Substitutions in a minibinder against the GFA protein

A tyrosine that ends the target chain marks one edge of the binding site on the glutathione-dependent formaldehyde-activating protein (GFA). From there the site runs across nonpolar side chains to a patch of serines and basic residues. The binder is a 63-residue minibinder. All structures and binding changes described here are computational predictions, not observations.

Target sequence: MKTIHKGACLCGEIRFTVATPLGAGDVCHCVQCRKWTGHQFANTEVPRAALSIEGEQHLKWFHSSNKVRRGFCNHCGSSLFFDPIDTVKHQWIGIALGAFESPTHTKINLHIFTAEKGDYYEITDGAKQNDY

Starting binder sequence: GIEVEDIDEENMDYDEAQIYVRYIYRLEQSNENGEEDKEEIKKMKKKIEKIAKRLRKKLFSSQ

Predicted structure:
């Protein structure tokens, strides 16, 4: 049985598929993720081999460090991908959960870097919280 | 895979730390953790704690 999840940026110019069930999601509350998304970065990591992207010419990459590039749509600005540069060492890529079409059949079960959480919200979903 | 020696306590930034924190979490969620794997996970978590404390200090000194 094939499991395929689909998603897109806001304007639809970038579309993707993930050909595997989605694993549990996590939310990063660090300052970089908050500035990048405007709030917090809720994502799930998928195997690179399971991800196919259409409209890749509309992807722009911001190299937030020499270890990670962050992918977004050059038209609508949707934050989509958290992509480690060393693809041999890191076989997984993070995808914004909000970009997936429903149903995802997954849930957020971890929050990381909550010590950097913005002061304007609380985490109330009962999921595990790590300060770092 | 990622090895404990790959985690550079002195020079890791938030981007790289996110990678390793998620990796550790995936390992902890595995149903097939042996004793060697549990010890390896414990060592990685100690390194990440050191990195997080360092990064938090930098946060207080910059915007």
């Amino acid at each position: 049985m094939k499991t395929i999840h689909k998603g897109a940026c806001l304007c639809g110019e970038i579309r993707f598929t993930v050909a595997t069930p989605l694993g549990a999601g996590d939310v990063c509350h660090c300052v970089q993720c908050r500035k990048w998304t405007g709030h917090q970065f809720a994502n799930t990591e998928v195997p690179r081999a399971a991800l196919s992207i259409e409209g890749e010419q509309h992807l722009k990459w911001f190299h937030s460090s020499n270890k990670v590039r962050r992918g977004f749509c050059n038209h609508c600005g949707s934050s989509l991908f958290f992509d480690p540069i060393d693809t041999v060492k890191h076989q997984w890529i993070g995808i914004a959960l909000g970009a997936f079409e429903s149903p995802t059949h997954t849930k957020i079960n971890l929050h990381i870097f909550t010590a950097e959480k913005g002061d304007y919200y609380e985490i109330t979903d009962g999921a595990k919280q790590n300060d770092y | 895979g990622i090895e404990v020696e790959d985690i550079d306590e002195e020079n890791m930034d938030y981007d790289e730390a996110q990678i390793y924190v998620r990796y550790i979490y995936r390992l902890e969620q595995s149903n097939e953790n042996g004793e060697e794997d549990k010890e390896e996970i414990k060592k990685m978590k100690k390194k990440i704690e050191k990195i997080a404390k360092r990064l938090r200090k930098k946060l207080f000194s910059s915007q």

The binder's first helix lies along the site, and its second helix reaches target Tyr132 and Val31. Each mutant is made from, and compared with, the working design, which is the best binder so far and is replaced only when bettered.

(1) The E16Y/Q18E mutant is likely to bind about as well as the working design. Binder Tyr16 still lies against target Lys67 but cannot form the glutamate's salt bridge. Binder Glu18 keeps target Cys28 and Phe82, gives up Phe113 and pairs with Arg70. The gains and losses may cancel, and neither substitution is kept.

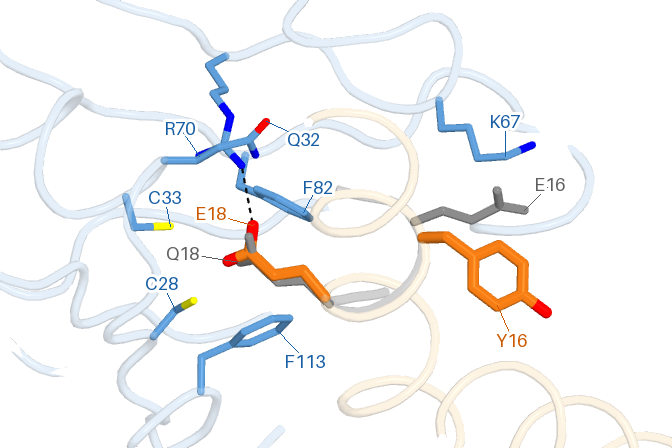
E16Y and Q18E with target Lys67, Arg70 and Phe82; old side chains are gray, new ones orange and target residues blue. These views use one predicted model apiece and draw its polar contacts as dashes; the description keeps to bonds found in a majority of the models.

(2) E16D with Q18A likely makes the binder neither tighter nor looser. Binder Asp16 trades the salt bridge with target Lys67 for hydrogen bonds to its backbone and to Ser65. The small Ala18 only grazes target Phe82, Ile112 and Phe113, a loss the new bonds may offset. The working design stands.

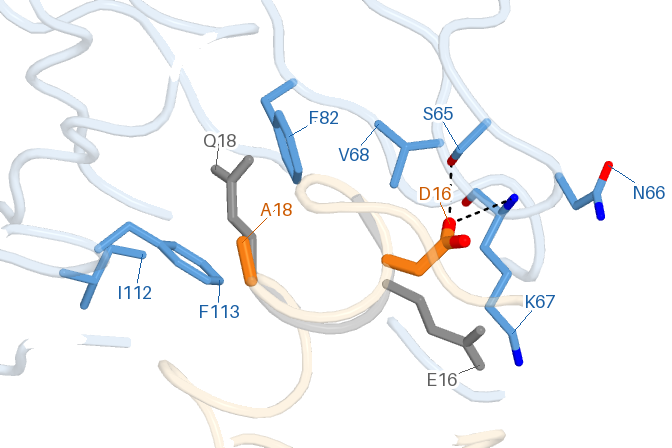
E16D and Q18A with target Ser65, Lys67 and Phe82.

(3) With E16W, the binder is predicted to hold the target less firmly. No reliable pose emerges, so the new contacts are unknown. The earlier pairs lost the salt bridge to target Lys67 without net cost, which suggests that the indole's bulk is the difficulty.

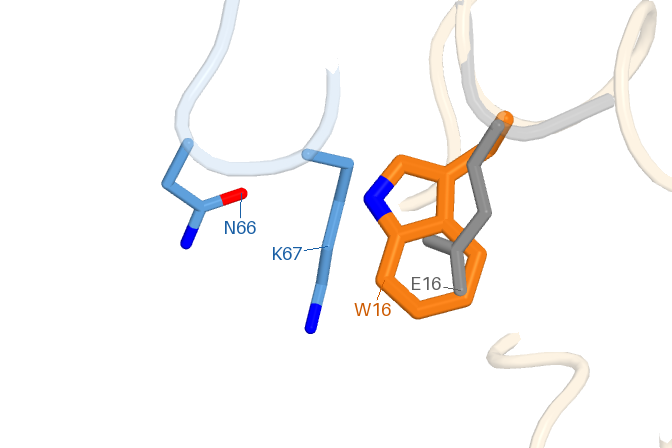
E16W with target Asn66 and Lys67.

(4) The L59V mutant should bind as well as the working design, and is not kept. The shorter valine leaves target Val31 and just brushes Glu116, so the leucine's contact apparently contributes little.

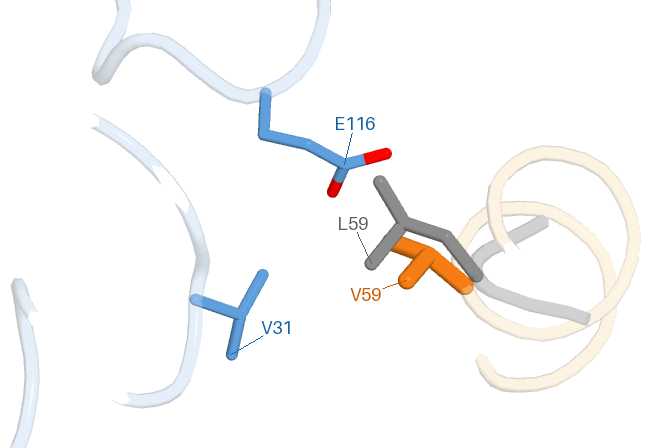
L59V with target Val31 and Glu116.

(5) Carrying A17S, the binder is expected to bind like the working design. Serine sits closer against target Phe113 than alanine does, but binder Val21 loses contact with the same ring. The exchange appears even, and Ala17 stays.

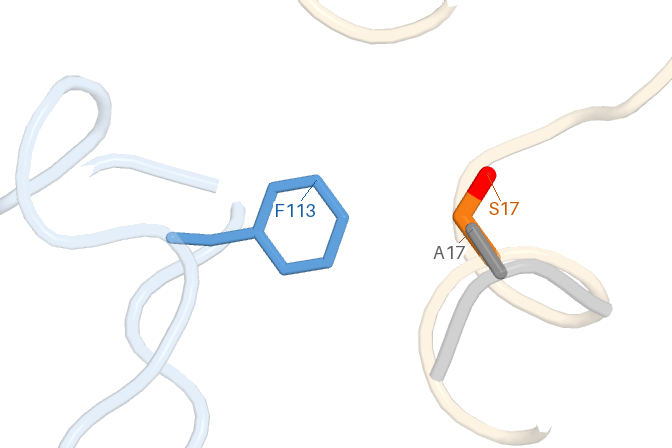
A17S with target Phe113.

(6) The R22K/L59W mutant is likely to bind far more avidly than the working design. Binder Arg22 forms a salt bridge with target Asp26 alone, whereas Lys22 bridges both Asp26 and Glu45, hydrogen-bonds to Asn43 and rests against Trp92. Binder Trp59 extends the leucine's contact with target Val31 to Gln32 and Lys35. A compact charge between two carboxylates and a broader ring surface could both help, but their shares cannot be separated. This mutant becomes the working design.

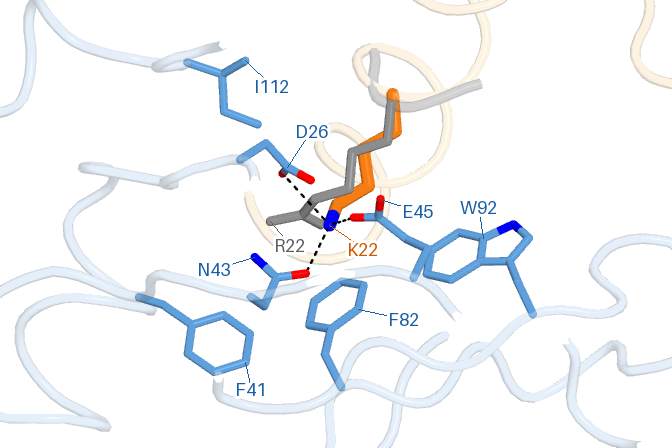
R22K with target Asp26, Asn43, Glu45 and Trp92.

(7) Q18H likely makes the binder much looser. In the working design, Gln18 fits against target Cys28, Phe82 and Ile112. Histidine keeps the first two but misses Ile112, and its rigid ring may suit this space less well than a flexible amide.

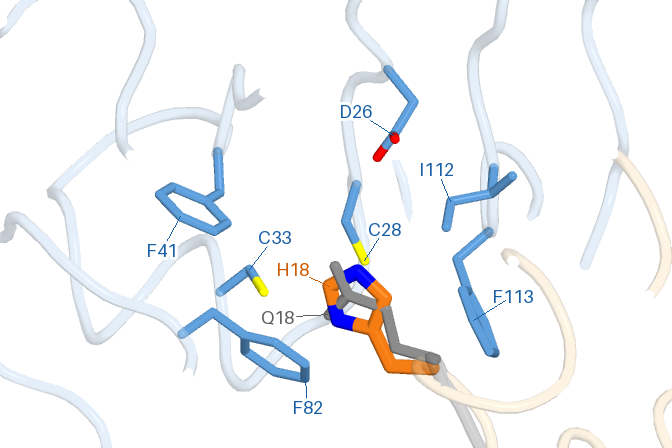
Q18H with target Cys28, Phe82 and Ile112.

(8) With Q18A and R56F, the binder is predicted to hold the target far less firmly. The pair removes both the glutamine that fills the space beside target Phe82 and the arginine that now forms a salt bridge with target Glu116. The pose is too uncertain to interpret, and either substitution could be responsible.

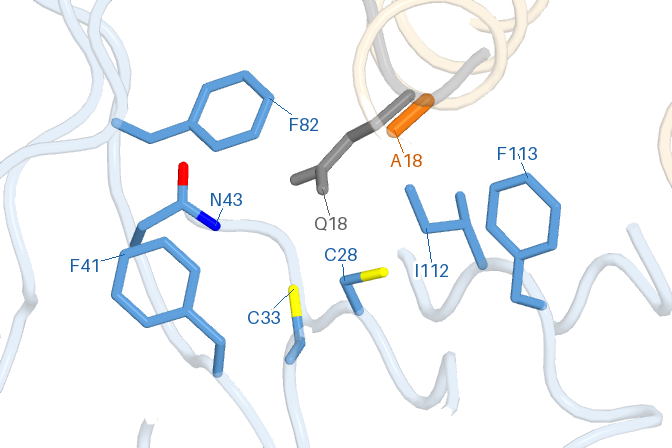
Q18A with target Cys28, Phe82 and Ile112.

(9) The Q18E mutant should bind much less tightly than the working design. Glutamate gains a salt bridge with target Arg70 but loses Ile112, and placing a charge beside target Cys28 and Phe82 may cost more than the bridge returns. Q18E was tolerated in mutant 1, so its effect seems to depend on the rest of the binder.

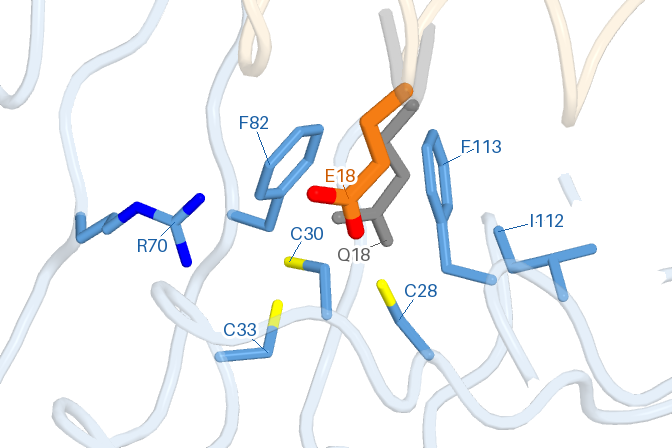
Q18E with target Cys28, Arg70, Phe82 and Ile112.

(10) Carrying A17E and I48D, the binder is expected to bind worse than the working design. Binder Glu17 presses on target Phe113, Asp48 loses the isoleucine's hold on target Tyr132, and the pose shifts. Both put a carboxylate near an aromatic ring, probably a poor match, though neither is tested alone.

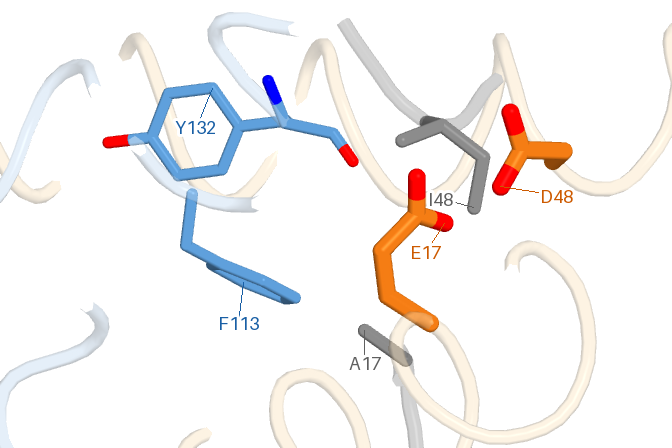
A17E and I48D with target Phe113 and Tyr132.

(11) The Q18E/E49A mutant is likely to bind far less avidly than the working design. Binder Glu18 again exchanges target Ile112 for Arg70, while Ala49 scarcely reaches target Tyr132, against which Glu49 rests. Q18E alone already brings a large loss, so the effect of E49A is unresolved.

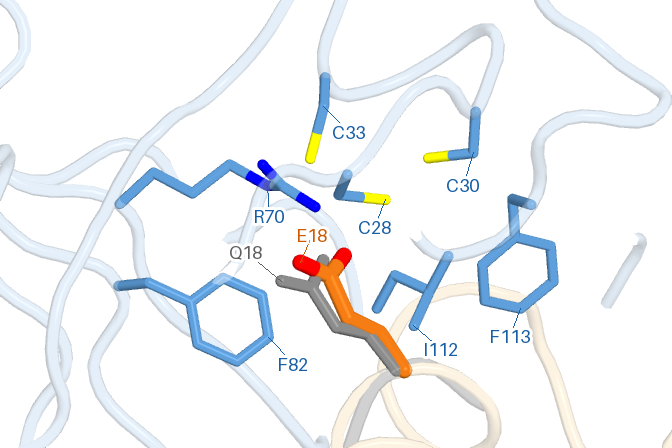
Q18E with target Cys28, Arg70 and Phe82.

(12) I2S likely makes the binder much looser. Ile2, in the binder's opening loop, lies against target Lys89 and His90, whereas serine makes no lasting contact. The loss of nonpolar surface may leave this loop less well seated.

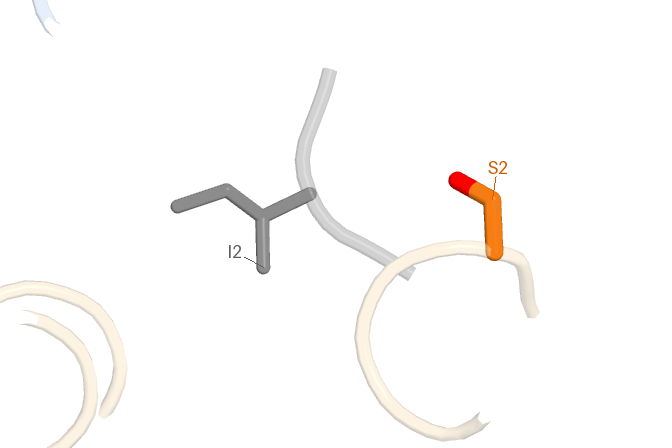
I2S, with the old binder laid onto the new pose and no target residue close enough to draw.

(13) With I2H, the binder is predicted to hold the target far less firmly. Histidine is larger than serine yet also fails to settle on target Lys89 and His90, so size alone does not seem to replace the isoleucine.

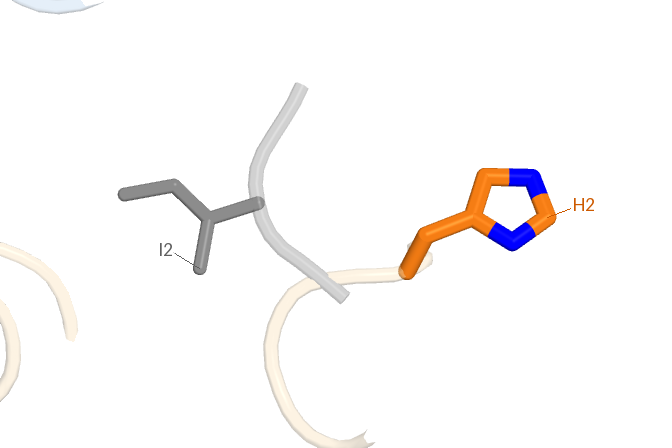
I2H, with the old binder overlaid on the new pose and no target residue in range.

(14) The D15L mutant should bind much less tightly than the working design. Binder Asp15 hydrogen-bonds to target Ser64 and to both the side chain and backbone of Ser65. Leucine can accept none of these bonds, which probably explains the loss, although the mutant yields no dependable pose.

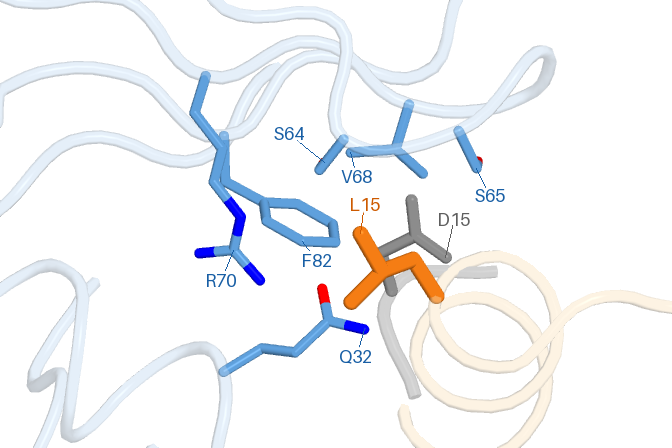
D15L with target Ser64, Ser65 and Arg70.

(15) Carrying R56L, the binder is expected to bind far worse than the working design. Leucine still touches target Glu116 but cannot form the arginine's salt bridge. This points to a need for positive charge at binder position 56, consistent with mutant 8.

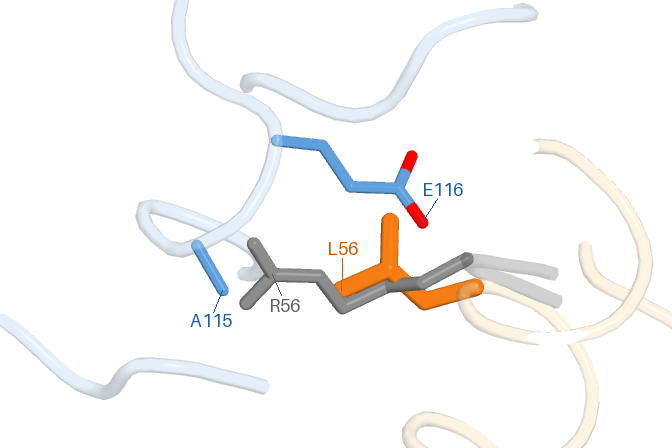
R56L with target Ala115 and Glu116.

(16) The I19W mutant is likely to bind far less avidly than the working design. Binder Ile19 nests among target Val68, Phe82, Pro84, His90 and Trp92. Tryptophan is presumably too large for this pocket, but no trustworthy pose is available to confirm it.

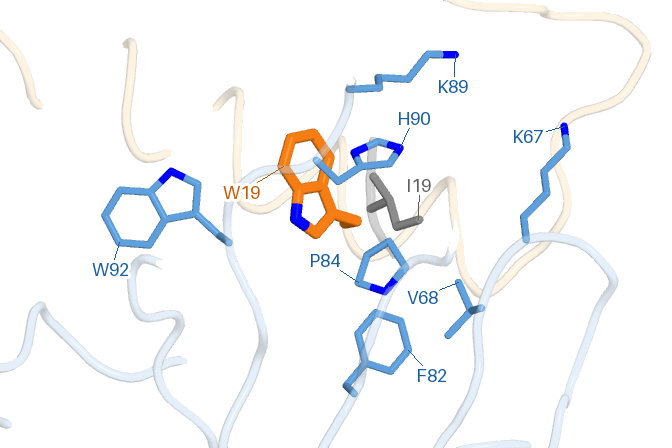
I19W with target Val68, Phe82, Pro84, His90 and Trp92.

(17) Q18E with K45E likely makes the binder much looser. Binder Glu18 here keeps target Cys28, Phe82 and Ile112, and Glu45 only skims target Tyr132, as the lysine does. These contacts do not explain the loss, but it matches that of Q18E alone and suggests that the charge matters more than contact with Ile112.

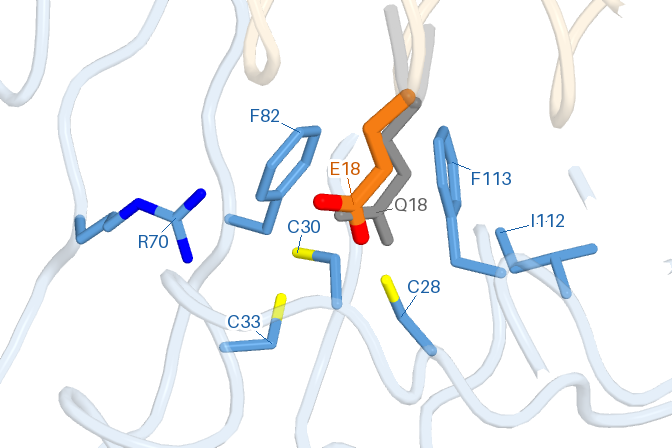
Q18E with target Cys28, Phe82 and Ile112.

(18) With I2N, the binder is predicted to hold the target far less firmly. Asparagine is close to isoleucine in size but polar, and it too leaves target Lys89 and His90. A salt bridge to Lys89 passes from binder Asp6 to Glu5, suggesting a rearranged loop.

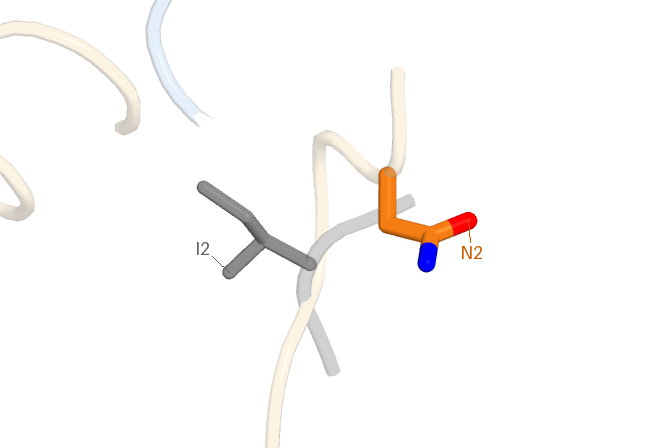
I2N, with the old binder superposed on the new pose and no target residue near enough to show.

(19) The I48M mutant should bind more tightly than the working design, and replaces it. Both side chains lie against target Tyr132, but flexible, sulfur-containing methionine may fit the ring better. Binder Asp15 also gains a salt bridge with target Arg70, although several mutants predicted to be weaker share this, so the contacts explain the gain only in part.

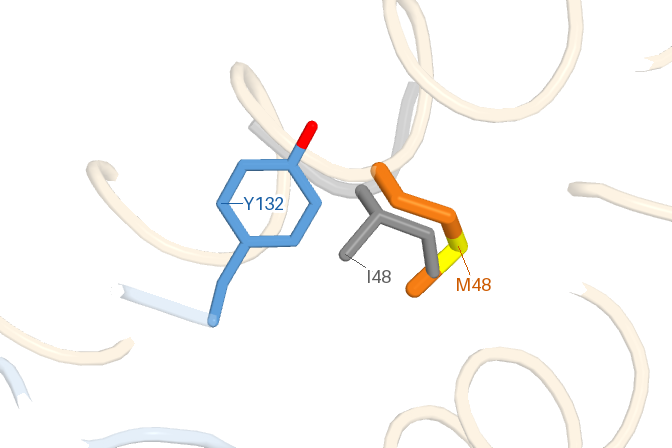
I48M with target Tyr132.

The best design carries R22K, I48M and L59W. Its interface is modelled with confidence, and it is predicted to bind far better than the starting binder.

Final binder sequence: GIEVEDIDEENMDYDEAQIYVKYIYRLEQSNENGEEDKEEIKKMKKKMEKIAKRLRKKWFSSQ

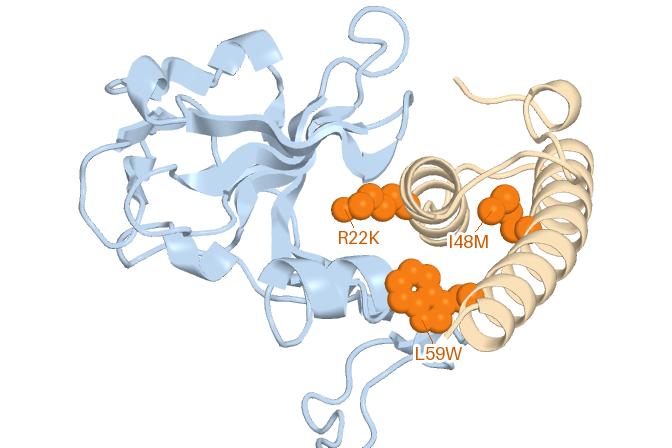
The final complex, with the target pale blue, the binder pale orange and the side chains of R22K, I48M and L59W as orange spheres.

On the binder's first helix, the predictions favor Asp15 as a hydrogen-bond acceptor for target Ser64 and Ser65, a neutral Gln18 beside target Cys28 and Phe82, and a medium-sized aliphatic Ile19 in the adjoining pocket. On the second, they favor Met48 against target Tyr132 and a positive Arg56 near target Glu116. Lys22, between target Asp26 and Glu45, and Trp59, over target Val31 and Lys35, are supported as a pair. Isoleucine is preferred at binder position 2, though it has no steady target contact in the final model and its role is uncertain.

The predictions argue against tryptophan at binder positions 16 and 19, polar residues at 2, leucine at 15 or 56, and acids at 17 and 48 together. Once Lys22 and Trp59 are present, they also disfavor histidine or glutamate at 18, even when the glutamate adds a salt bridge.